# Designing a minibinder against the YbeY endoribonuclease

The surface this binder covers on YbeY, an endoribonuclease from Novosphingobium aromaticivorans, is a stretch of beta sheet with neighbouring helices and loops. It mixes exposed hydrophobic side chains with several acidic ones. All structures and outcomes here come from computer modelling, so they are plausible predictions that no experiment has checked.

Target sequence: MSAPILEMDIDPVWGDAIDWEDIASRAAEAAAKVAPELAHENLLVSVVLADDDEVHALNKQWRAKDKPTNVLSFPMLSREEVLHAAADEGAPGMLGDMILAHGVCTREAAEKGVSVETHATHLVVHGLLHLAGYDHELGEAEAEEMENLERKALALMGIADPYAVED

Starting binder, 83 residues: MSILELRERLRRIWEEFKGDAERLRERIVEFLNDNGFRVEDFLIVPDKEDPNRAKVLYVLFERGGVRYLVYINDRYLLMRVVQ

A model of the two together, with the target as the first chain:
């Protein structure tokens, strides 16, 4: 199964005990299985695993949406442009960038009772779907569609539903 | 020029000139202007140990109604479409 090519940069704070490139690659393969427009090796994504200070400084200067900053994703293509890039496999298609904050990811994993690897997997799937043009902020139907794809991708990896009911 | 090619060219200029922040600025602006972009804002954060050396570069530029913000350091480049 084809998936986007990931260009990885990993801050030492994430450590080398976990093969983060493998984690991200498996997340991309799972995302491509549930969103076939991602199943193309001409598609390129930049993935940065950073420390909190880097993400905080970047978020401050770029004024991302007023939401928790566990992952920032920067789409280069509209939804229609993604579909065109996927269809034209002879030309490289840069989908955009995502950047994850280690400390935020670690705290969220602990709060959810899952490993950092599992939580990072979800965030990479989430970021890839966002770069593919899904946007959970457009409405409830769009949010449900994106969340359903995330659930399916994680289920293929043996990971429990991250959106299970919580009060 | 494709977005992938633009990113690669900006990264190459960074790698060649990051040791001389004034020259880095000149080369980035020249490259963007030569390719039809208009530079709107530019910021270099100098290295603490060597103020002639660039640690981080931010550049805001535009072409055809599309604005881009680029962030470059020694490890990676990020690019955001800004409206």
């Amino acid at each position: 199964m084809s998936a986007p090519i990931l260009e990885m940069d990993i801050d030492p704070v994430w450590g080398d005990a976990i093969d983060w490139e493998d984690i991200a690659s498996r997340a991309a393969e799972a995302a491509a299985k549930v969103a076939p427009e991602l199943a193309h090796e001409n598609l390129l994504v930049s993935v940065v695993l950073a420390d909190d200070d880097e993400v905080h400084a970047l978020n401050k200067q770029w004024r991302a949406k007023d939401k928790p900053t566990n992952v920032l994703s920067f789409p280069m293509l509209s939804r229609e442009e993604v579909l065109h890039a996927a269809a034209d496999e002879g030309a490289p298609g840069m989908l955009g960038d995502m950047i994850l904050a280690h400390g935020v990811c670690t705290r969220e994993a602990a709060e959810k009772g899952v490993s950092v690897e599992t939580h990072a997997t979800h965030l990479v799937v989430h970021g890839l779907l966002h770069l593919a043009g899904y946007d959970h902020e457009l409405g409830e139907a769009e949010a449900e569609e994106m969340e359903n794809l995330e659930r399916k991708a994680l289920a293929l990896m043996g990971i429990a539903d991250p959106y299970a009911v919580e009060d | 020029m494709s977005i992938l090619e633009l990113r690669e060219r900006l990264r190459r200029i960074w790698e060649e000139f990051k040791g001389d922040a004034e020259r880095l600025r000149e080369r980035i602006v020249e490259f963007l202007n030569d390719n039809g972009f208009r530079v709107e804002d530019f910021l270099i954060v100098p290295d603490k140990e060597d103020p002639n050396r660039a640690k981080v570069l931010y550049v805001l530029f535009e072409r055809g109604g599309v604005r881009y913000l680029v962030y470059i350091n020694d490890r990676y480049l990020l690019m955001r479409v800004v409206q």

The binder's first helix lies against target L44, P92 and M94. Its third strand faces target L58, W62 and M76, while its fourth strand makes a backbone hydrogen bond to target D97. The loop between these strands meets target D9, D11 and E54.

Each candidate is made from, and compared with, the parent sequence, meaning the best design so far. Edits always refer to binder residues.

## The first helix and the face over W62

The first candidate is L4→F + V66→R. L4, in the first helix, packs against target L44 and P92, while V66 on the third strand has no lasting target contact. The pair ranks lower and is dropped. R66 forms a salt bridge with target E81, but F4 loses P92, and binder Y76 loses target D9. The ring may fit less well than leucine, though the two edits cannot be separated here.

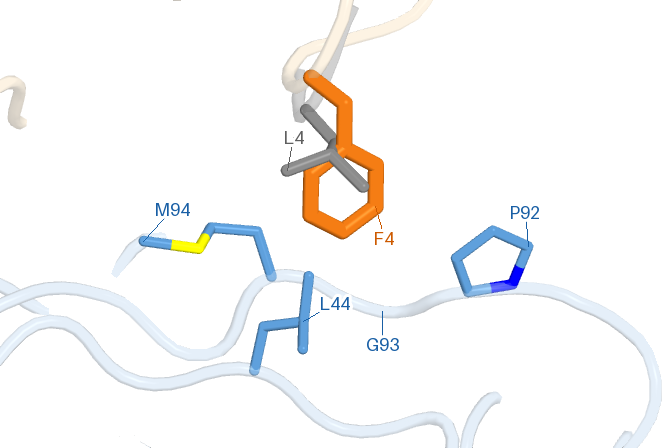
L4→F beside target L44, P92, G93 and M94, with the old side chain in gray, the new one in orange and target residues in blue. These views use one predicted model apiece and draw its polar contacts as dashes; only those that persist from model to model count as bonds in the text.

Y58→F removes a hydroxyl from a second-strand residue resting on target Q61. This is predicted to be deleterious, so tyrosine stays. F58 touches both Q61 and W62 of the target, and extra packing appears elsewhere, so the contacts do not explain the result.

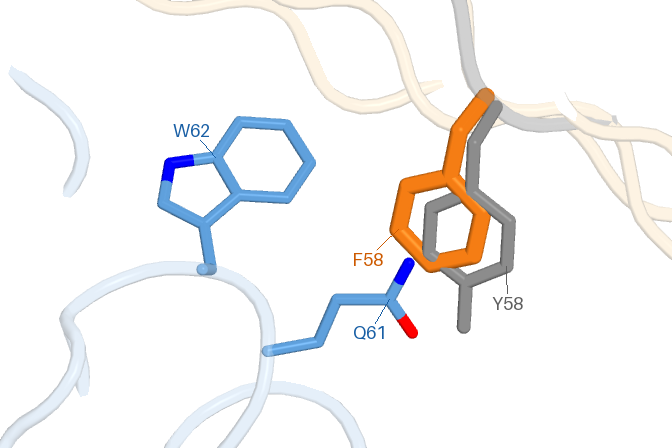
Y58→F with target Q61 and W62.

Next is L43→K + V66→R + L69→H. Neither L43, on the first strand, nor V66 steadily touches the target; L69, on the third strand, packs against target W62. The combination ranks higher and becomes the parent sequence. K43 grazes target Q61, R66 pairs with target E81, and H69 keeps the W62 contact. Binder L4 also picks up target M94. More polar side chains may suit this rim, but no single edit can take the credit. The same salt bridge appeared in the first candidate, so it does not guarantee a gain.

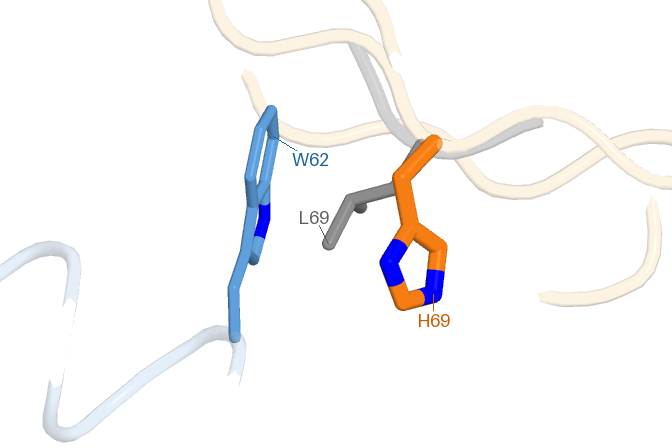
L69→H against target W62.

## The acidic patch and the fourth strand

R66→K + R75→M alters two arginines. R66 pairs with target E81, and R75, in the loop, forms salt bridges with target D9, D11 and E54. The candidate ranks far lower and is discarded. The model cannot place it reliably, so its contacts are unknown. Lysine preserves a positive charge whereas methionine does not, which makes position 75 the likelier cause.

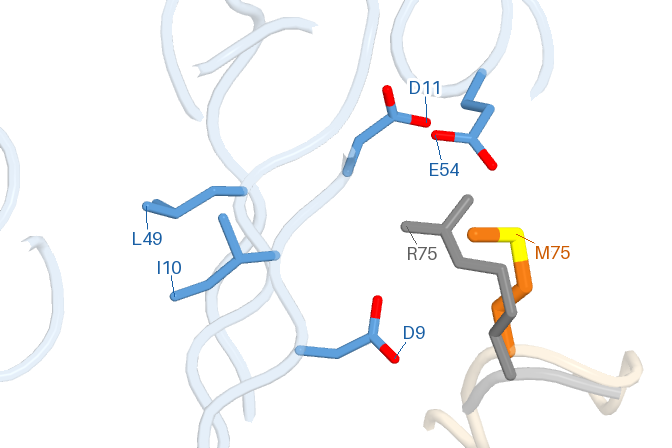
R75→M, overlaid on the parent's pose, near target D9, I10, D11 and E54.

In Y76→H + V81→A, the fourth-strand tyrosine being replaced packs on target D9, V48 and I99, and the loop valine on target M76. Together the edits are expected to enhance affinity, and both are carried forward. H76 hydrogen-bonds to target D9 and E54 while still touching V48. A81 keeps the M76 contact and adds a backbone hydrogen bond with target P75.

Binder K43 and Y71 also gain hydrogen bonds, to target Q61 and E54 respectively, although R75 loses its salt bridge to E54. Histidine's two ring nitrogens plausibly suit a site between carboxylates, and alanine may let the backbones approach. Either edit could be responsible.

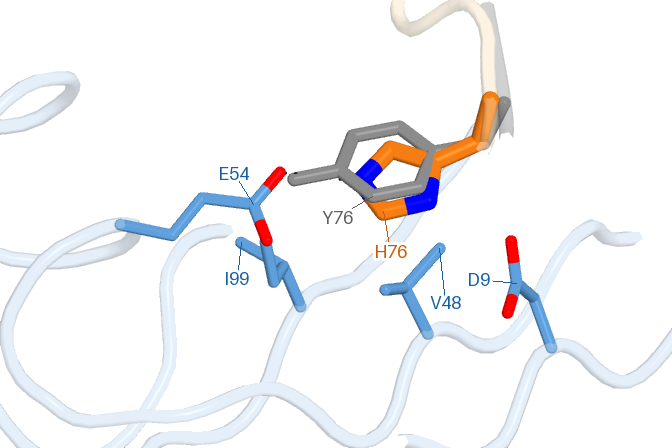
Y76→H among target D9, V48, E54 and I99.

I3→L + R75→A + L77→F spans three regions. I3 in the first helix contacts target M76 and M94, R75 pairs with target D9, and fourth-strand L77 only brushes target D97. The predicted effect is strongly deleterious, and the parent sequence stands. No dependable binding pose emerges. Losing the charge at 75 is again a suspect, but the other edits may contribute.

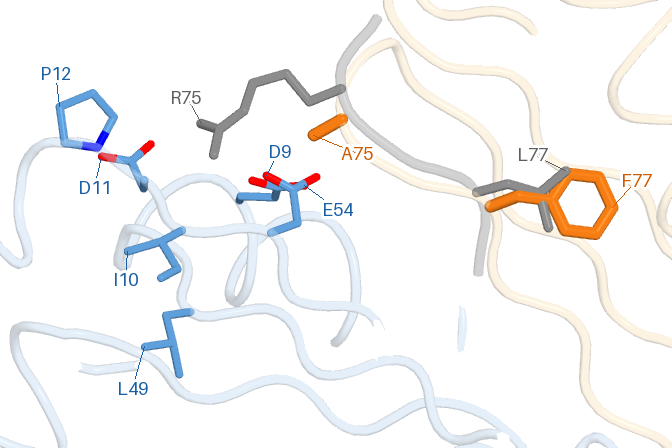
R75→A and L77→F, with target D9, I10, D11 and E54.

Another candidate combines R75→D + L78→Y + M79→L. Besides R75 and its salt bridge, this affects two fourth-strand residues: L78 sits against target F74, D97 and I99, and M79 packs on target M76 while its backbone bonds to D97. It ranks far below the parent sequence, with its placement uncertain. Aspartate would probably repel the acidic patch, and tyrosine could crowd the leucine's site.

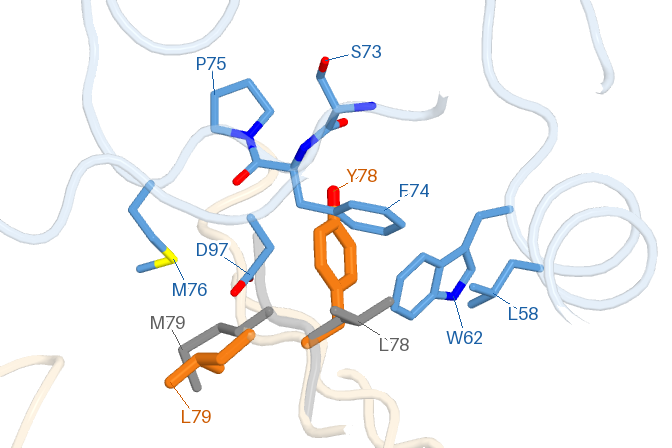
L78→Y and M79→L, superimposed on the parent's pose, near target W62, F74, M76 and D97.

L78→A on its own shortens the side chain touching target F74, D97 and I99. A large reduction in affinity is expected, and leucine is retained. The complex is no longer modelled with confidence. Because this is a single edit, it points directly to position 78, where alanine probably leaves a hydrophobic gap.

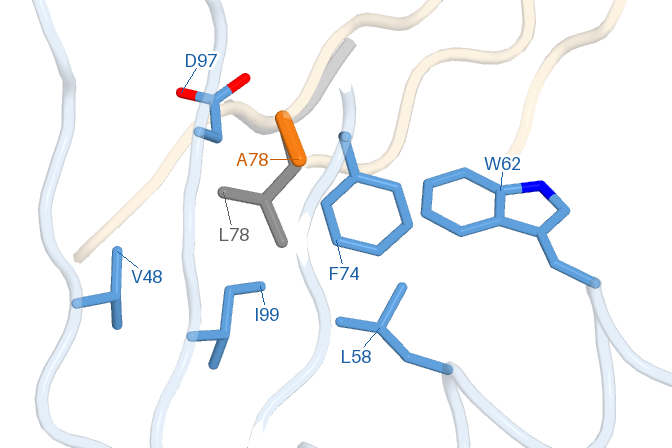
L78→A surrounded by target V48, L58, W62, F74, D97 and I99.

## Around F74, P75 and M76

L4→I + R80→A + A81→E comes next. L4 touches target L44, P92 and M94; fourth-strand R80 lies on target F74 and P75; and A81 has its backbone bond to P75 and its contact with M76. The set is predicted to be neutral and is not adopted. I4 loses M94, A80 packs on target W62 and F74, and binder E81 scarcely reaches M76 and lacks the backbone bond. Binder H69 gains a hydrogen bond to W62. Gains and losses may cancel, but arginine at 80 appears dispensable.

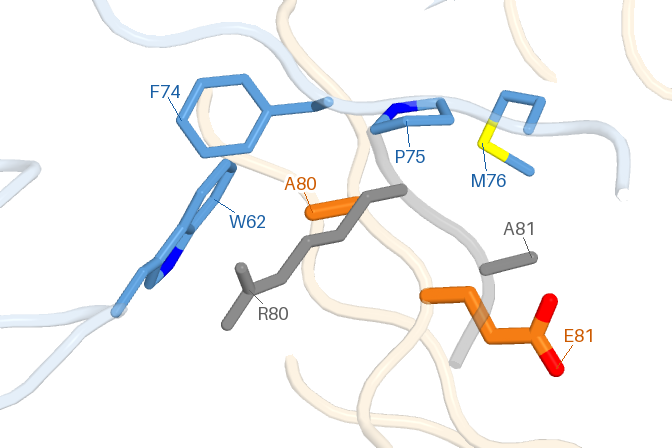
R80→A and A81→E beside target W62, F74, P75 and M76.

M79→R puts a charge where methionine packs on target M76 and the backbone bonds to target D97. The ranking falls steeply, so methionine stays. The model finds no convincing pose. Arginine could in principle make the same backbone bond, so the trouble probably lies in placing a charged group at a hydrophobic contact.

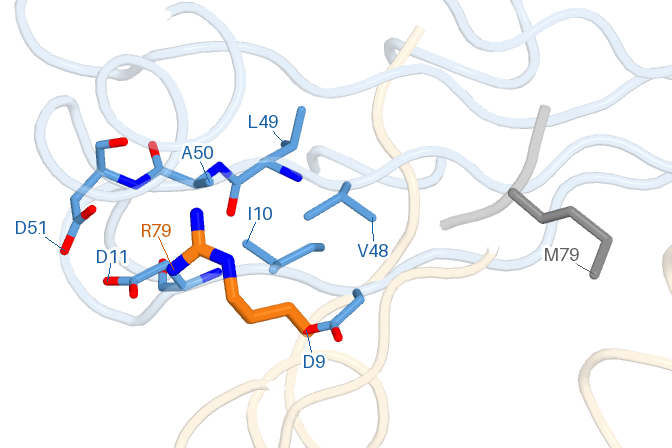
M79→R, laid onto the parent's pose, with target D9, I10, D11, V48 and L49 among the residues drawn.

Y58→Q + H69→I + M79→Y changes both that methionine and the two rings facing target W62, of which Y58 also touches target Q61. This is predicted to be highly deleterious and is set aside. With no trustworthy pose, the cause stays open: W62 may miss its aromatic neighbours, or tyrosine may be too bulky at 79.

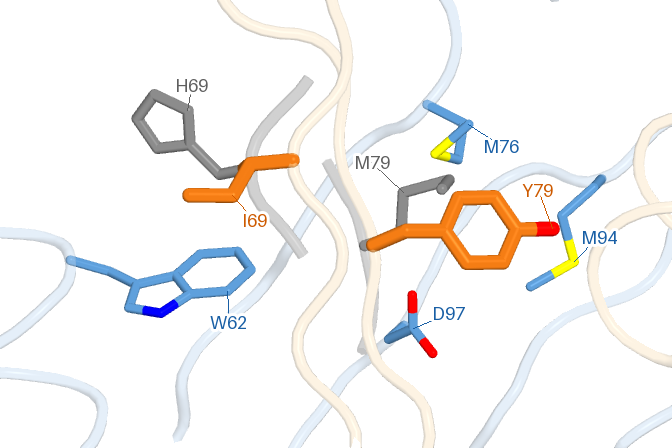
M79→Y and H69→I with target W62, M76, M94 and D97.

## Polar contacts at E54 and along the rim

H76→T replaces the ring that hydrogen-bonds to target D9 and E54 and packs on V48. It ranks much lower, cannot be positioned with confidence, and is not kept. Since tyrosine and histidine both support a modelled complex, threonine is probably too short to span the site.

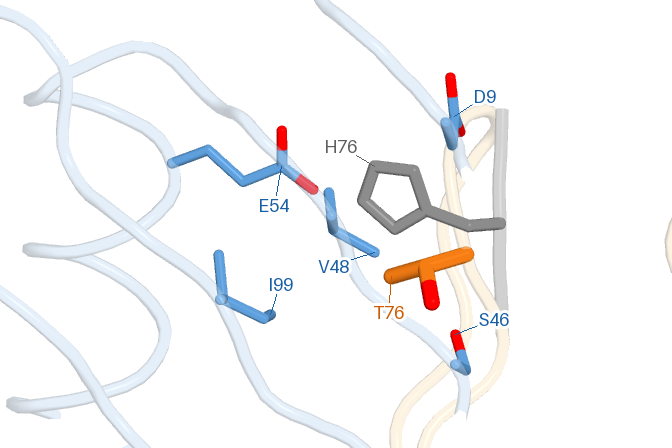
H76→T near target D9, S46, V48, E54 and I99.

Y71→M concerns a third-strand tyrosine that hydrogen-bonds to target E54 and packs against E54, L58 and W62. The edit is expected to reduce affinity, leaving the parent sequence unchanged. M71 keeps L58 and W62 but loses E54, and binder L78 loses target F74 and I99. Tyrosine seems to serve twice here, covering hydrophobic surface with its ring and reaching the acid with its hydroxyl.

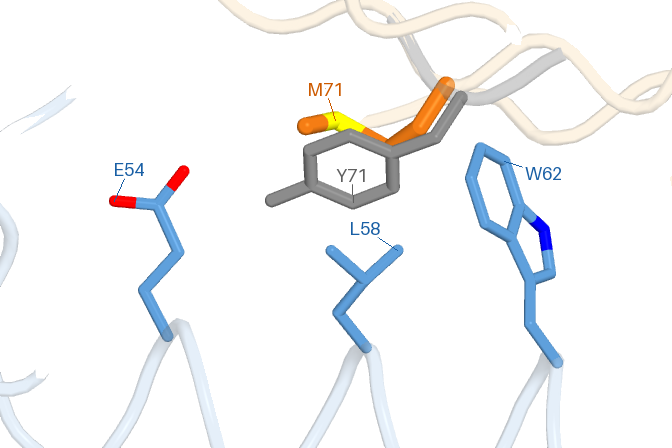
Y71→M with target E54, L58 and W62.

In R66→V + Y68→I + L77→R, the outgoing residues are the arginine paired with target E81, a third-strand tyrosine on target M76, and the leucine skimming target D97. The candidate ranks far lower and is dropped, with no reliable pose to inspect. The starting binder manages with V66, which casts more suspicion on the lost ring at 68 or the new charge at 77.

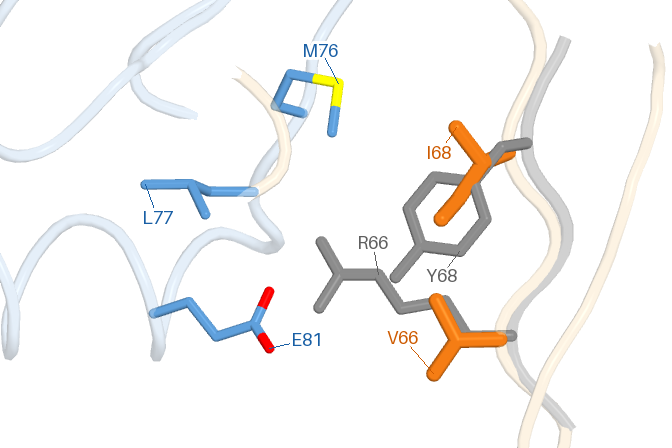
R66→V and Y68→I, placed on the parent's pose, beside target M76, L77 and E81.

R80→Q removes the charge from the residue lying on target F74 and P75. This is predicted to be beneficial and is adopted. Q80 preserves both contacts and adds a hydrogen bond to target R63, although binder L78 loses target I99. A neutral amide likely suits a neighbouring arginine better than another positive charge does. Alanine would also remove that charge but cannot make the side-chain bond, which fits the earlier neutral result.

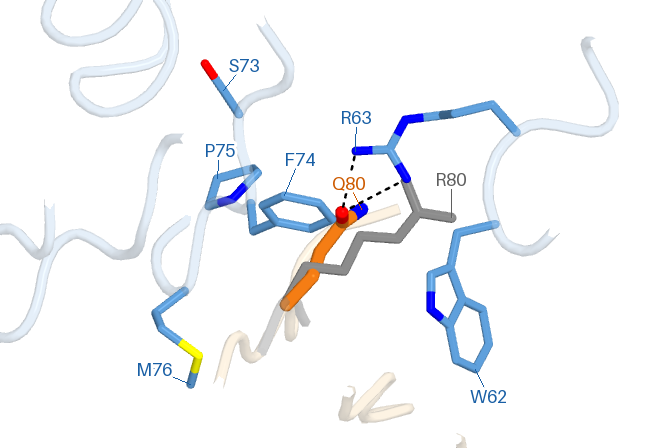
R80→Q among target W62, R63, F74, P75 and M76.

## What this surface asks of a binder

The best design carries L43→K + V66→R + L69→H + Y76→H + R80→Q + V81→A. It ranks far higher than the starting binder, and its interface is predicted with confidence.

Final binder: MSILELRERLRRIWEEFKGDAERLRERIVEFLNDNGFRVEDFKIVPDKEDPNRAKVLYVLFERGGRRYHVYINDRHLLMQAVQ

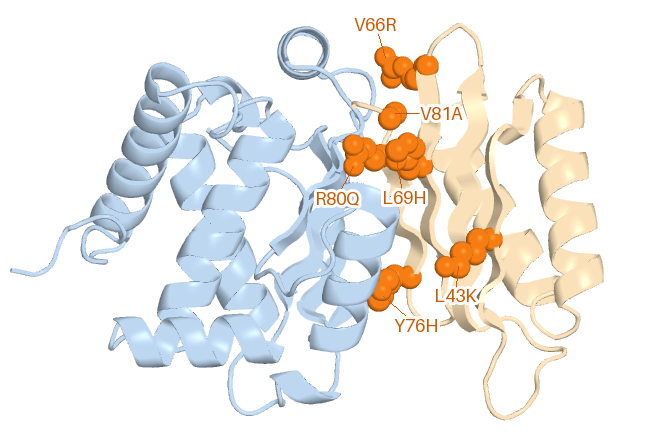
The final complex, with the target in pale blue, the binder in pale orange and side chains that differ from the start as orange spheres.

The predictions favor a fourth strand anchored by hydrophobic side chains: leucine at 78 against target F74, and methionine at 79 against target M76. Backbone hydrogen bonds run from binder 79 to target D97 and from binder 81 and 82 to target P75. Binder I3, L4 and Y68 cover the adjacent hydrophobic surface.

At target D9, D11 and E54, they favor hydrogen-bond donors with enough reach: binder Y71, H76 and R75. Every candidate lacking R75 ranks far lower, though each also carries other edits. Along the rim, the preferred residues are Y58 by target Q61 and W62, neutral Q80 by target R63, and, as a group, K43, R66 and H69.

The changes to avoid, according to the predictions, are shrinking binder 76 or 78, putting arginine at 79, giving up the tyrosines at 58 or 71, and probably removing or reversing the charge at 75.